Client: The target is an acylphosphatase from Secundilactobacillus. Its site mixes positively charged arginines, a glycine-rich loop and aromatic side chains. How can an antibody Fv satisfy such different chemistries at once?

Target: MSAYQLTVYGRVQGVGFRWSTLRLATEMKMAGTVKNLLDGSVQIVIEGPEEKIAVFIEKLEHNLTPFAKVSSIDKQPIPNQNLTDFQIID

Starting binder: VH: QVHLEESGGGLVKPGGSLRLSCVASGFTFSSDAMSWIRQAPGKGLEWLSYINEDGSFTSNADSMKGRFTISRDNARSSLYLQVHSLRVEDTAVYYCARTGEDEDENFNAFLHWGQGTLVTVSS VL: QSALTQPPSASGTPGQRVTISCSGSSSNVGIEDVHWYQQLPGTAPKLLIYSDSRRPSGVPDRFSGSRSGTSASLAISGLRSEDEADYYCAAFDVSSEGWVFGTGTKVTVL

Structure prediction before any mutation:
Amino acid sequence: MSAYQLTVYGRVQGVGFRWSTLRLATEMKMAGTVKNLLDGSVQIVIEGPEEKIAVFIEKLEHNLTPFAKVSSIDKQPIPNQNLTDFQIID
Amino acid sequence: QVHLEESGGGLVKPGGSLRLSCVASGFTFSSDAMSWIRQAPGKGLEWLSYINEDGSFTSNADSMKGRFTISRDNARSSLYLQVHSLRVEDTAVYYCARTGEDEDENFNAFLHWGQGTLVTVSS
Amino acid sequence: QSALTQPPSASGTPGQRVTISCSGSSSNVGIEDVHWYQQLPGTAPKLLIYSDSRRPSGVPDRFSGSRSGTSASLAISGLRSEDEADYYCAAFDVSSEGWVFGTGTKVTVL
Repeated sequence: MSAYQLTVYGRVQGVGFRWSTLRLATEMKMAGTVKNLLDGSVQIVIEGPEEKIAVFIEKLEHNLTPFAKVSSIDKQPIPNQNLTDFQIID
Repeated sequence: QVHLEESGGGLVKPGGSLRLSCVASGFTFSSDAMSWIRQAPGKGLEWLSYINEDGSFTSNADSMKGRFTISRDNARSSLYLQVHSLRVEDTAVYYCARTGEDEDENFNAFLHWGQGTLVTVSS
Repeated sequence: QSALTQPPSASGTPGQRVTISCSGSSSNVGIEDVHWYQQLPGTAPKLLIYSDSRRPSGVPDRFSGSRSGTSASLAISGLRSEDEADYYCAAFDVSSEGWVFGTGTKVTVL
């Protein structure tokens, strides 16, 4: 079990990206959070097996919603948070 | 300076068709998504259609499906809206709007609008 | 798709504070950022507030916005005659997969 903080850059705010992220994580039964940052990026905490996290990141990069455009994702390992669900937070 | 210039409006009979155009300048047109938005006389704003940067994805408001087709020609910095089966209720000013990031403010809204082109549908 | 609800009008005298509400649902204002547009008479709309509370360059700081729950609010402090315009909120709606605008509010300066 691993945990990462992802910072997603691009046209990712105000276009349903956080909701699509919630749907994806829920379908994959992964725990975490997603929120908008002040610089226009989206911060995701994602927790799960490394192979599931790799699939999750690939889906984020490849048109999770067609209204969004991901330019880049910064990935930083973090300690396990022992989260039980996926939530959009403020 | 960013500039958007709509054209192609005019008087048309019910059931008719028009092709609206929007010519862009002052930014890299191919880097931004675009939308069409309309406003009937004395009424509010209504989002109609969206196209992404390379035209690979388009979306219309549910009420407009089948009658409106958005397209773009990035070589000409031009956005289009083909409107078919026009009704009196389609009488409105039609705006093109840029959806994209500002380099210093990184936001995703309708950040630049044209002045609009008037479509009048009447017998 | 339903428009976001705004009062049809608001008024004040010069120098007063005017607020405009914008009421949506859990599929739009409750989950997505709210933007505000100003439309001066006879002109195209202009972006006034983005991402709930941020001002683009050139918008005076007497314009402010907020969002809470399924509602948003625009405030105009120090009301001036040039603020007489129509004001619209807008948000992306995740259920219909498109943008929805508010019904619009005409601000009158008395």

Consultant: It needs partners for charges, backbone groups and oily surfaces. All structures and binding effects here are computed, with no experimental measurements behind them. HC and LC mark the binder's heavy and light chains, each numbered sequentially.

Client: HC E53 forms a salt bridge with target R11, and LC D33 grazes target Q13, R18 and N36. Do HC E53->K and LC D33->E bring stronger binding than the starting design?

Consultant: No, predicted binding weakens, and no reliable placement emerges. Lysine facing arginine probably turns attraction into repulsion, though the longer LC acid may contribute.

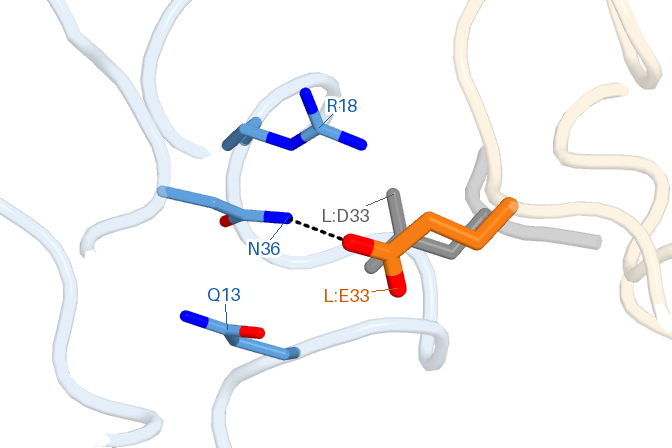
LC D33->E beside target Q13, R18 and N36, with the old side chain gray, the new orange and target residues blue. Dashes in these pictures mark polar contacts in a single prediction; the text goes by what most predictions agree on, which may be fewer bonds.

Client: LC F92 lies against target G14, V15, G16 and F67, and LC W99 also meets F67. What is the binding outcome of LC F92->M with LC W99->Q?

Consultant: A predicted reduction, with the pose uncertain. Removing both rings, and making one position polar, may leave target F67 poorly covered.

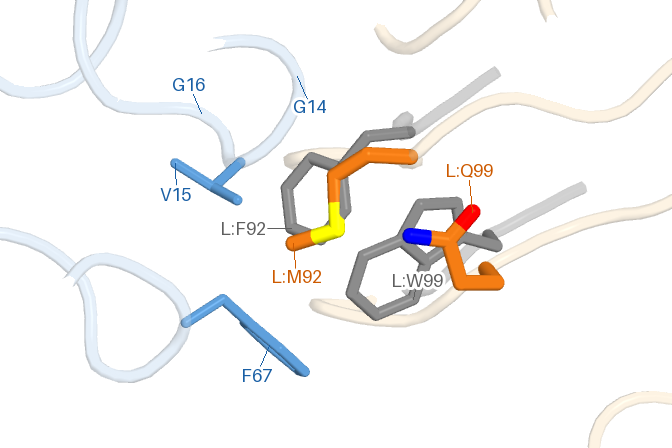
LC F92->M and W99->Q with target G14, V15, G16 and F67.

Client: LC E32 touches target G14, hydrogen-bonds to the G16 backbone and pairs with R18. LC S51 has no steady contact. Is the effect of LC E32->Q and LC S51->D on affinity positive, negative or null?

Consultant: Strongly negative in the prediction, with no dependable pose. Acylphosphatases use this glycine-rich loop to hold phosphate, so a neutral amide plausibly suits it less than a carboxylate. The added aspartate could also matter.

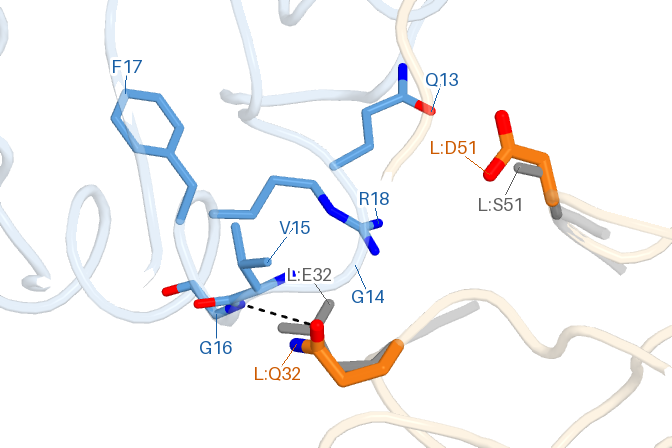
LC E32->Q and S51->D with the target stretch from Q13 to R18.

Client: HC F107 makes no lasting contact. LC I31 meets target W19 and I88, and its backbone hydrogen-bonds to R18. Do HC F107->Y and LC I31->F strengthen binding?

Consultant: Yes, stronger binding is predicted, and this becomes the working design. LC F31 keeps those contacts and also leans on target R18, while HC Y50 loses its bond to the target F67 backbone. The broader ring may help, but HC Y107, though unengaged, could act indirectly.

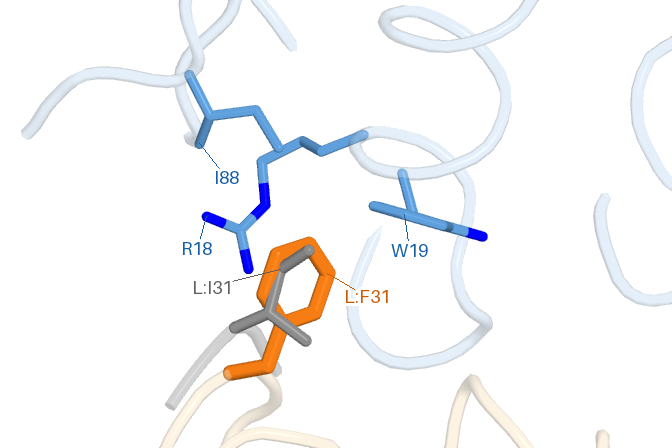
LC I31->F with target R18, W19 and I88.

Client: LC F31 now covers target R18, W19 and I88, and LC R54 hydrogen-bonds to the target L38 backbone. What comes of LC F31->T with LC R54->Y?

Consultant: A reduction in modelled binding. LC T31 retains only the backbone bond, and LC Y54 rests against L38 without bonding. Target R18 switches its salt bridge from LC E32 to LC D33. Lost packing and the lost L38 bond are both plausible causes.

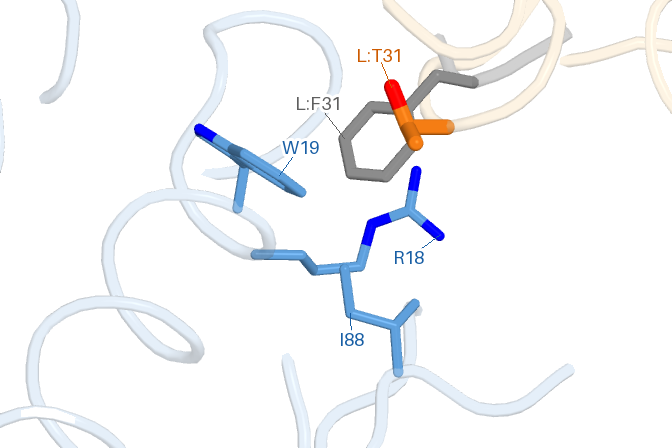
LC F31->T with target R18, W19 and I88.

Client: Returning to that ring, and to LC V94, which touches target W19: are LC F31->L and LC V94->N positive, negative or null?

Consultant: Null, as computed, so the working design stays. Leucine still reaches target W19 and I88, and asparagine still meets W19, although LC E32 loses its salt bridge. Both positions seem to tolerate some variety.

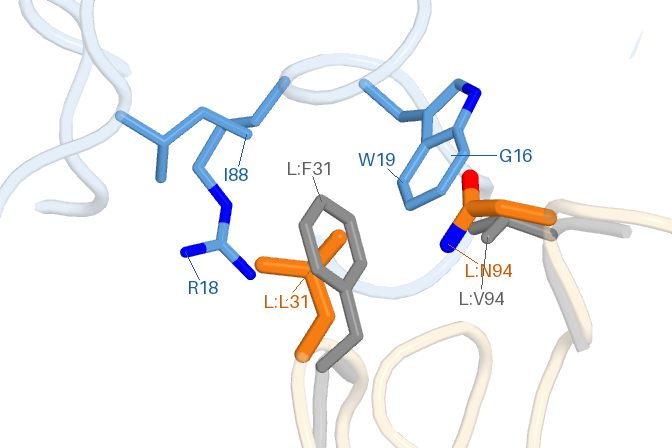
LC F31->L and V94->N with target G16, R18, W19 and I88.

Client: LC S96 has no steady partner. Does LC S96->G, with LC F31->V at the target W19 patch, strengthen binding?

Consultant: No, predicted binding roughly matches the working design, which stays. Glycine gains no contact, valine keeps only the backbone bond, and LC D33 again takes over target R18. The ring's packing therefore looks dispensable here, which casts more suspicion on the earlier LC R54->Y.

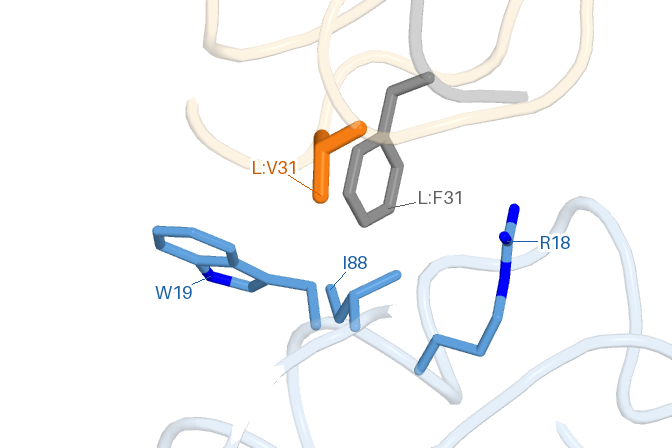
LC F31->V with target R18, W19 and I88.

Client: HC N108 hydrogen-bonds to the target Q13 backbone and touches V15. LC F92 meets target V15, G16 and F67. What is the outcome of HC N108->Q with LC F92->L?

Consultant: A predicted improvement, and both are carried forward. HC Q108 gives up the bond but lies against target R11 and V15, while LC L92 keeps V15 and F67. HC Y50 loses its bond to R11, and LC W99 loosens from F67. The pair may fit the loop better, but the contacts do not clearly explain the gain.

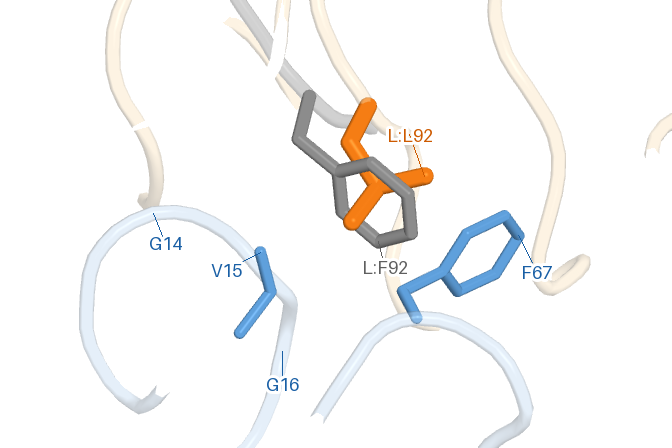
LC F92->L with target G14, V15, G16 and F67.

Client: HC E53 pairs with target R11. LC E32 pairs with target R18 and bonds to the V15 and G16 backbone. Are HC E53->Q and LC E32->F positive, negative or null?

Consultant: Strongly negative by prediction, and the binder cannot be placed with confidence. Both arginines lose their acidic partners, and a phenyl ring cannot replace the hydrogen bonds to the loop, which probably explains the drop.

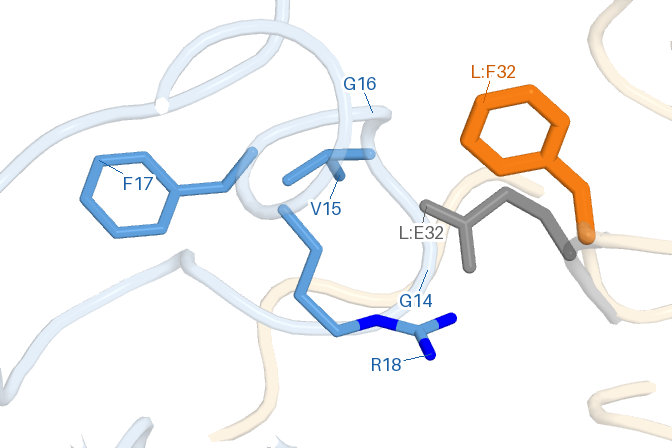
LC E32->F superimposed on the earlier design's pose, with target G14 through R18.

Client: HC S59 touches target F67, and LC L92 touches target V15 and F67. Do HC S59->G and LC L92->M strengthen binding?

Consultant: No, predicted binding weakens sharply. Methionine keeps leucine's partners, but glycine loses F67. HC N106 and LC E32 also lose bonds to the target backbone, although HC Y50 regains R11. Added flexibility from either replacement may unsettle the fit.

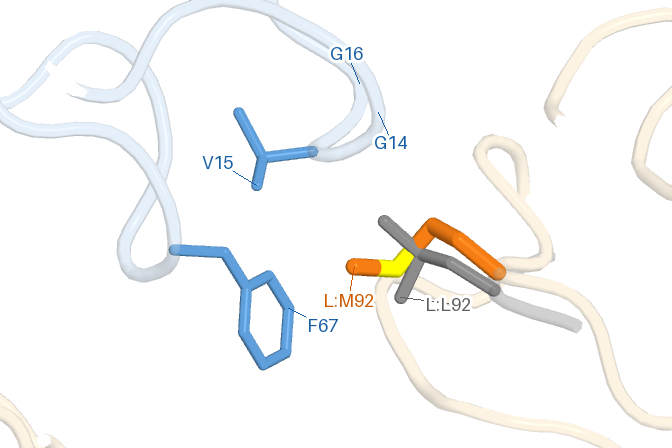
LC L92->M with target G14, V15, G16 and F67.

Client: HC N106 hydrogen-bonds to the backbone of target G10 and G40, while LC F31 covers target R18, W19 and I88. What follows from HC N106->I with LC F31->V?

Consultant: A large predicted reduction. Isoleucine makes no steady contact, and valine keeps only its backbone bond. Target R18 loses its bridge to LC E32 and sits near the like-charged LC R67. Since valine was tolerated earlier, losing asparagine's hydrogen bonds is the likelier cause.

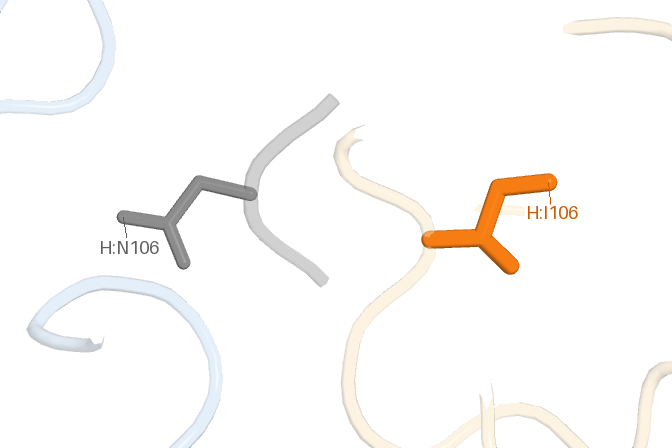
HC N106->I with the old binder superimposed on the new pose and no target residue near enough to draw.

Client: HC E53 bridges to target R11, and LC E97 only brushes target R23, L64, T65 and F67. Are HC E53->K and LC E97->Y positive, negative or null?

Consultant: Strongly negative as modelled, with no trustworthy pose. Charge reversal opposite R11 is again a suspect, though replacing an acid near R23 with a bulky ring may add to it.

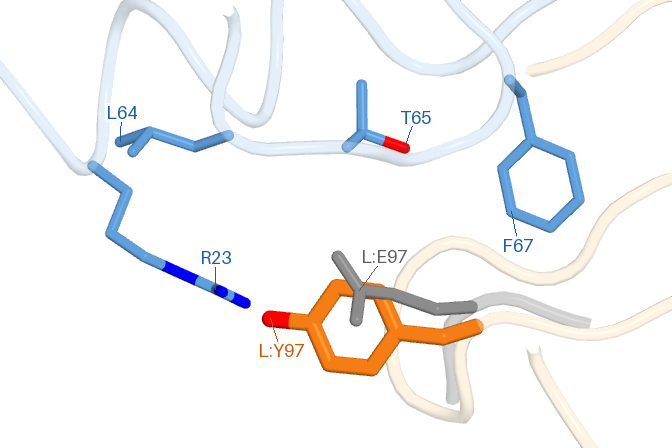
LC E97->Y superimposed on the earlier design's pose, with target R23, L64, T65 and F67.

Client: HC S59 contacts target F67, and HC Q108 contacts target R11 and V15. Do HC S59->A and HC Q108->E strengthen binding?

Consultant: No, computed binding weakens. Yet alanine still meets F67, and glutamate keeps V15 while forming a salt bridge with R11. The contacts leave this unexplained. Perhaps burying another charge costs more than the bridge repays, or serine's hydroxyl matters.

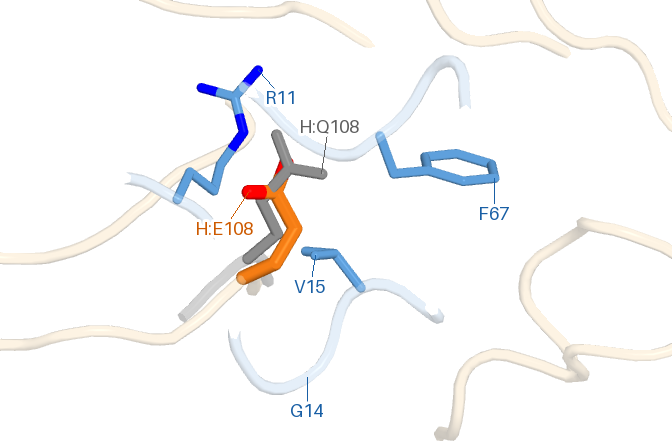
HC Q108->E with target R11, G14, V15 and F67.

Client: HC F57 rests on target P66, and HC Y107 skims target Q13. What is the outcome of HC F57->Y with HC Y107->R?

Consultant: A predicted improvement, giving a new working design. HC Y57 keeps P66 and adds contact and a hydrogen bond with target N63. HC R107 lies along Q13 and bonds to it, and HC E101 gains a salt bridge with target R11. Both replacements offer polar tips to target amides, so either may contribute.

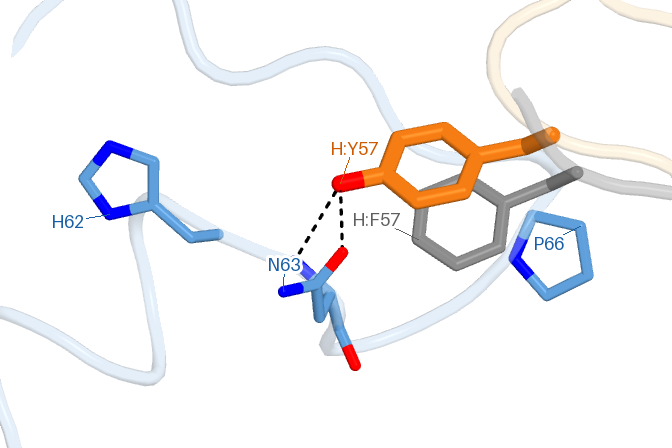
HC F57->Y with target H62, N63 and P66.

Client: HC R107 now bonds to target Q13, while LC W99 only grazes target F67. Are HC R107->Y and LC W99->R positive, negative or null?

Consultant: Negative, the prediction says. Tyrosine merely skims Q13, LC R99 stays marginal at F67, and HC E101 loses its bridge. That supports a role for HC R107, although the new LC charge may share the blame.

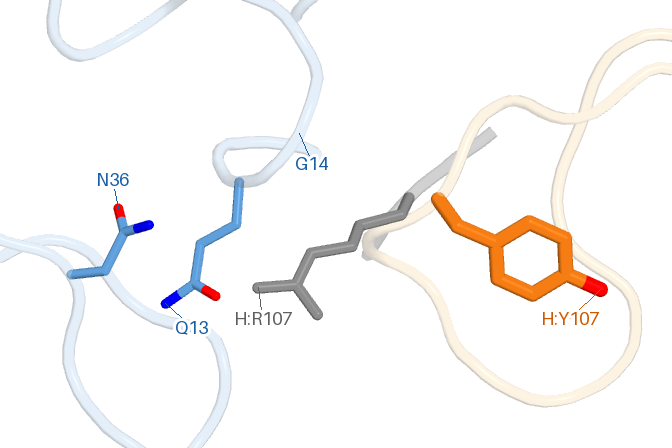
HC R107->Y with target Q13, G14 and N36.

Client: Which design comes out best overall?

Consultant: The one carrying HC F57->Y, HC F107->R, HC N108->Q, LC I31->F and LC F92->L. Its predicted binding is far better than the start's, and its modelled interface is confident.

Final binder: VH: QVHLEESGGGLVKPGGSLRLSCVASGFTFSSDAMSWIRQAPGKGLEWLSYINEDGSYTSNADSMKGRFTISRDNARSSLYLQVHSLRVEDTAVYYCARTGEDEDENRQAFLHWGQGTLVTVSS VL: QSALTQPPSASGTPGQRVTISCSGSSSNVGFEDVHWYQQLPGTAPKLLIYSDSRRPSGVPDRFSGSRSGTSASLAISGLRSEDEADYYCAALDVSSEGWVFGTGTKVTVL

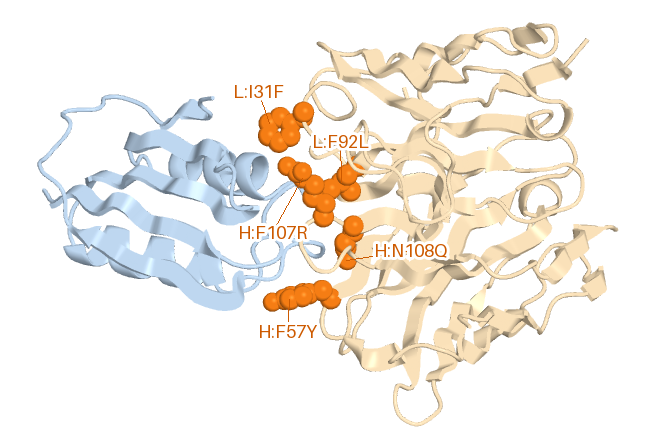
The whole final complex, target pale blue and binder pale orange, with side chains that differ from the start as orange spheres.

Client: What does this target want from a binder?

Consultant: The predictions favor acids at HC 53 and HC 101 for target R11, and glutamate at LC 32 for target R18 and the G14 to G16 backbone. LC E97 also pairs with target R23 in the final model.

They favor hydrogen-bonding side chains at HC Y57, N106 and R107, facing target N63, G10 and Q13 respectively, and neutral glutamine at HC 108. Target F67 suits a cover of HC Y50, HC S59 and LC L92. LC 31 accepts several hydrophobic residues beside target W19.

They disfavor removing the HC 53 or LC 32 acids, an oily HC 106, shrinking HC 59, and methionine at LC 92. Because replacements come in pairs, these individual preferences remain inferences.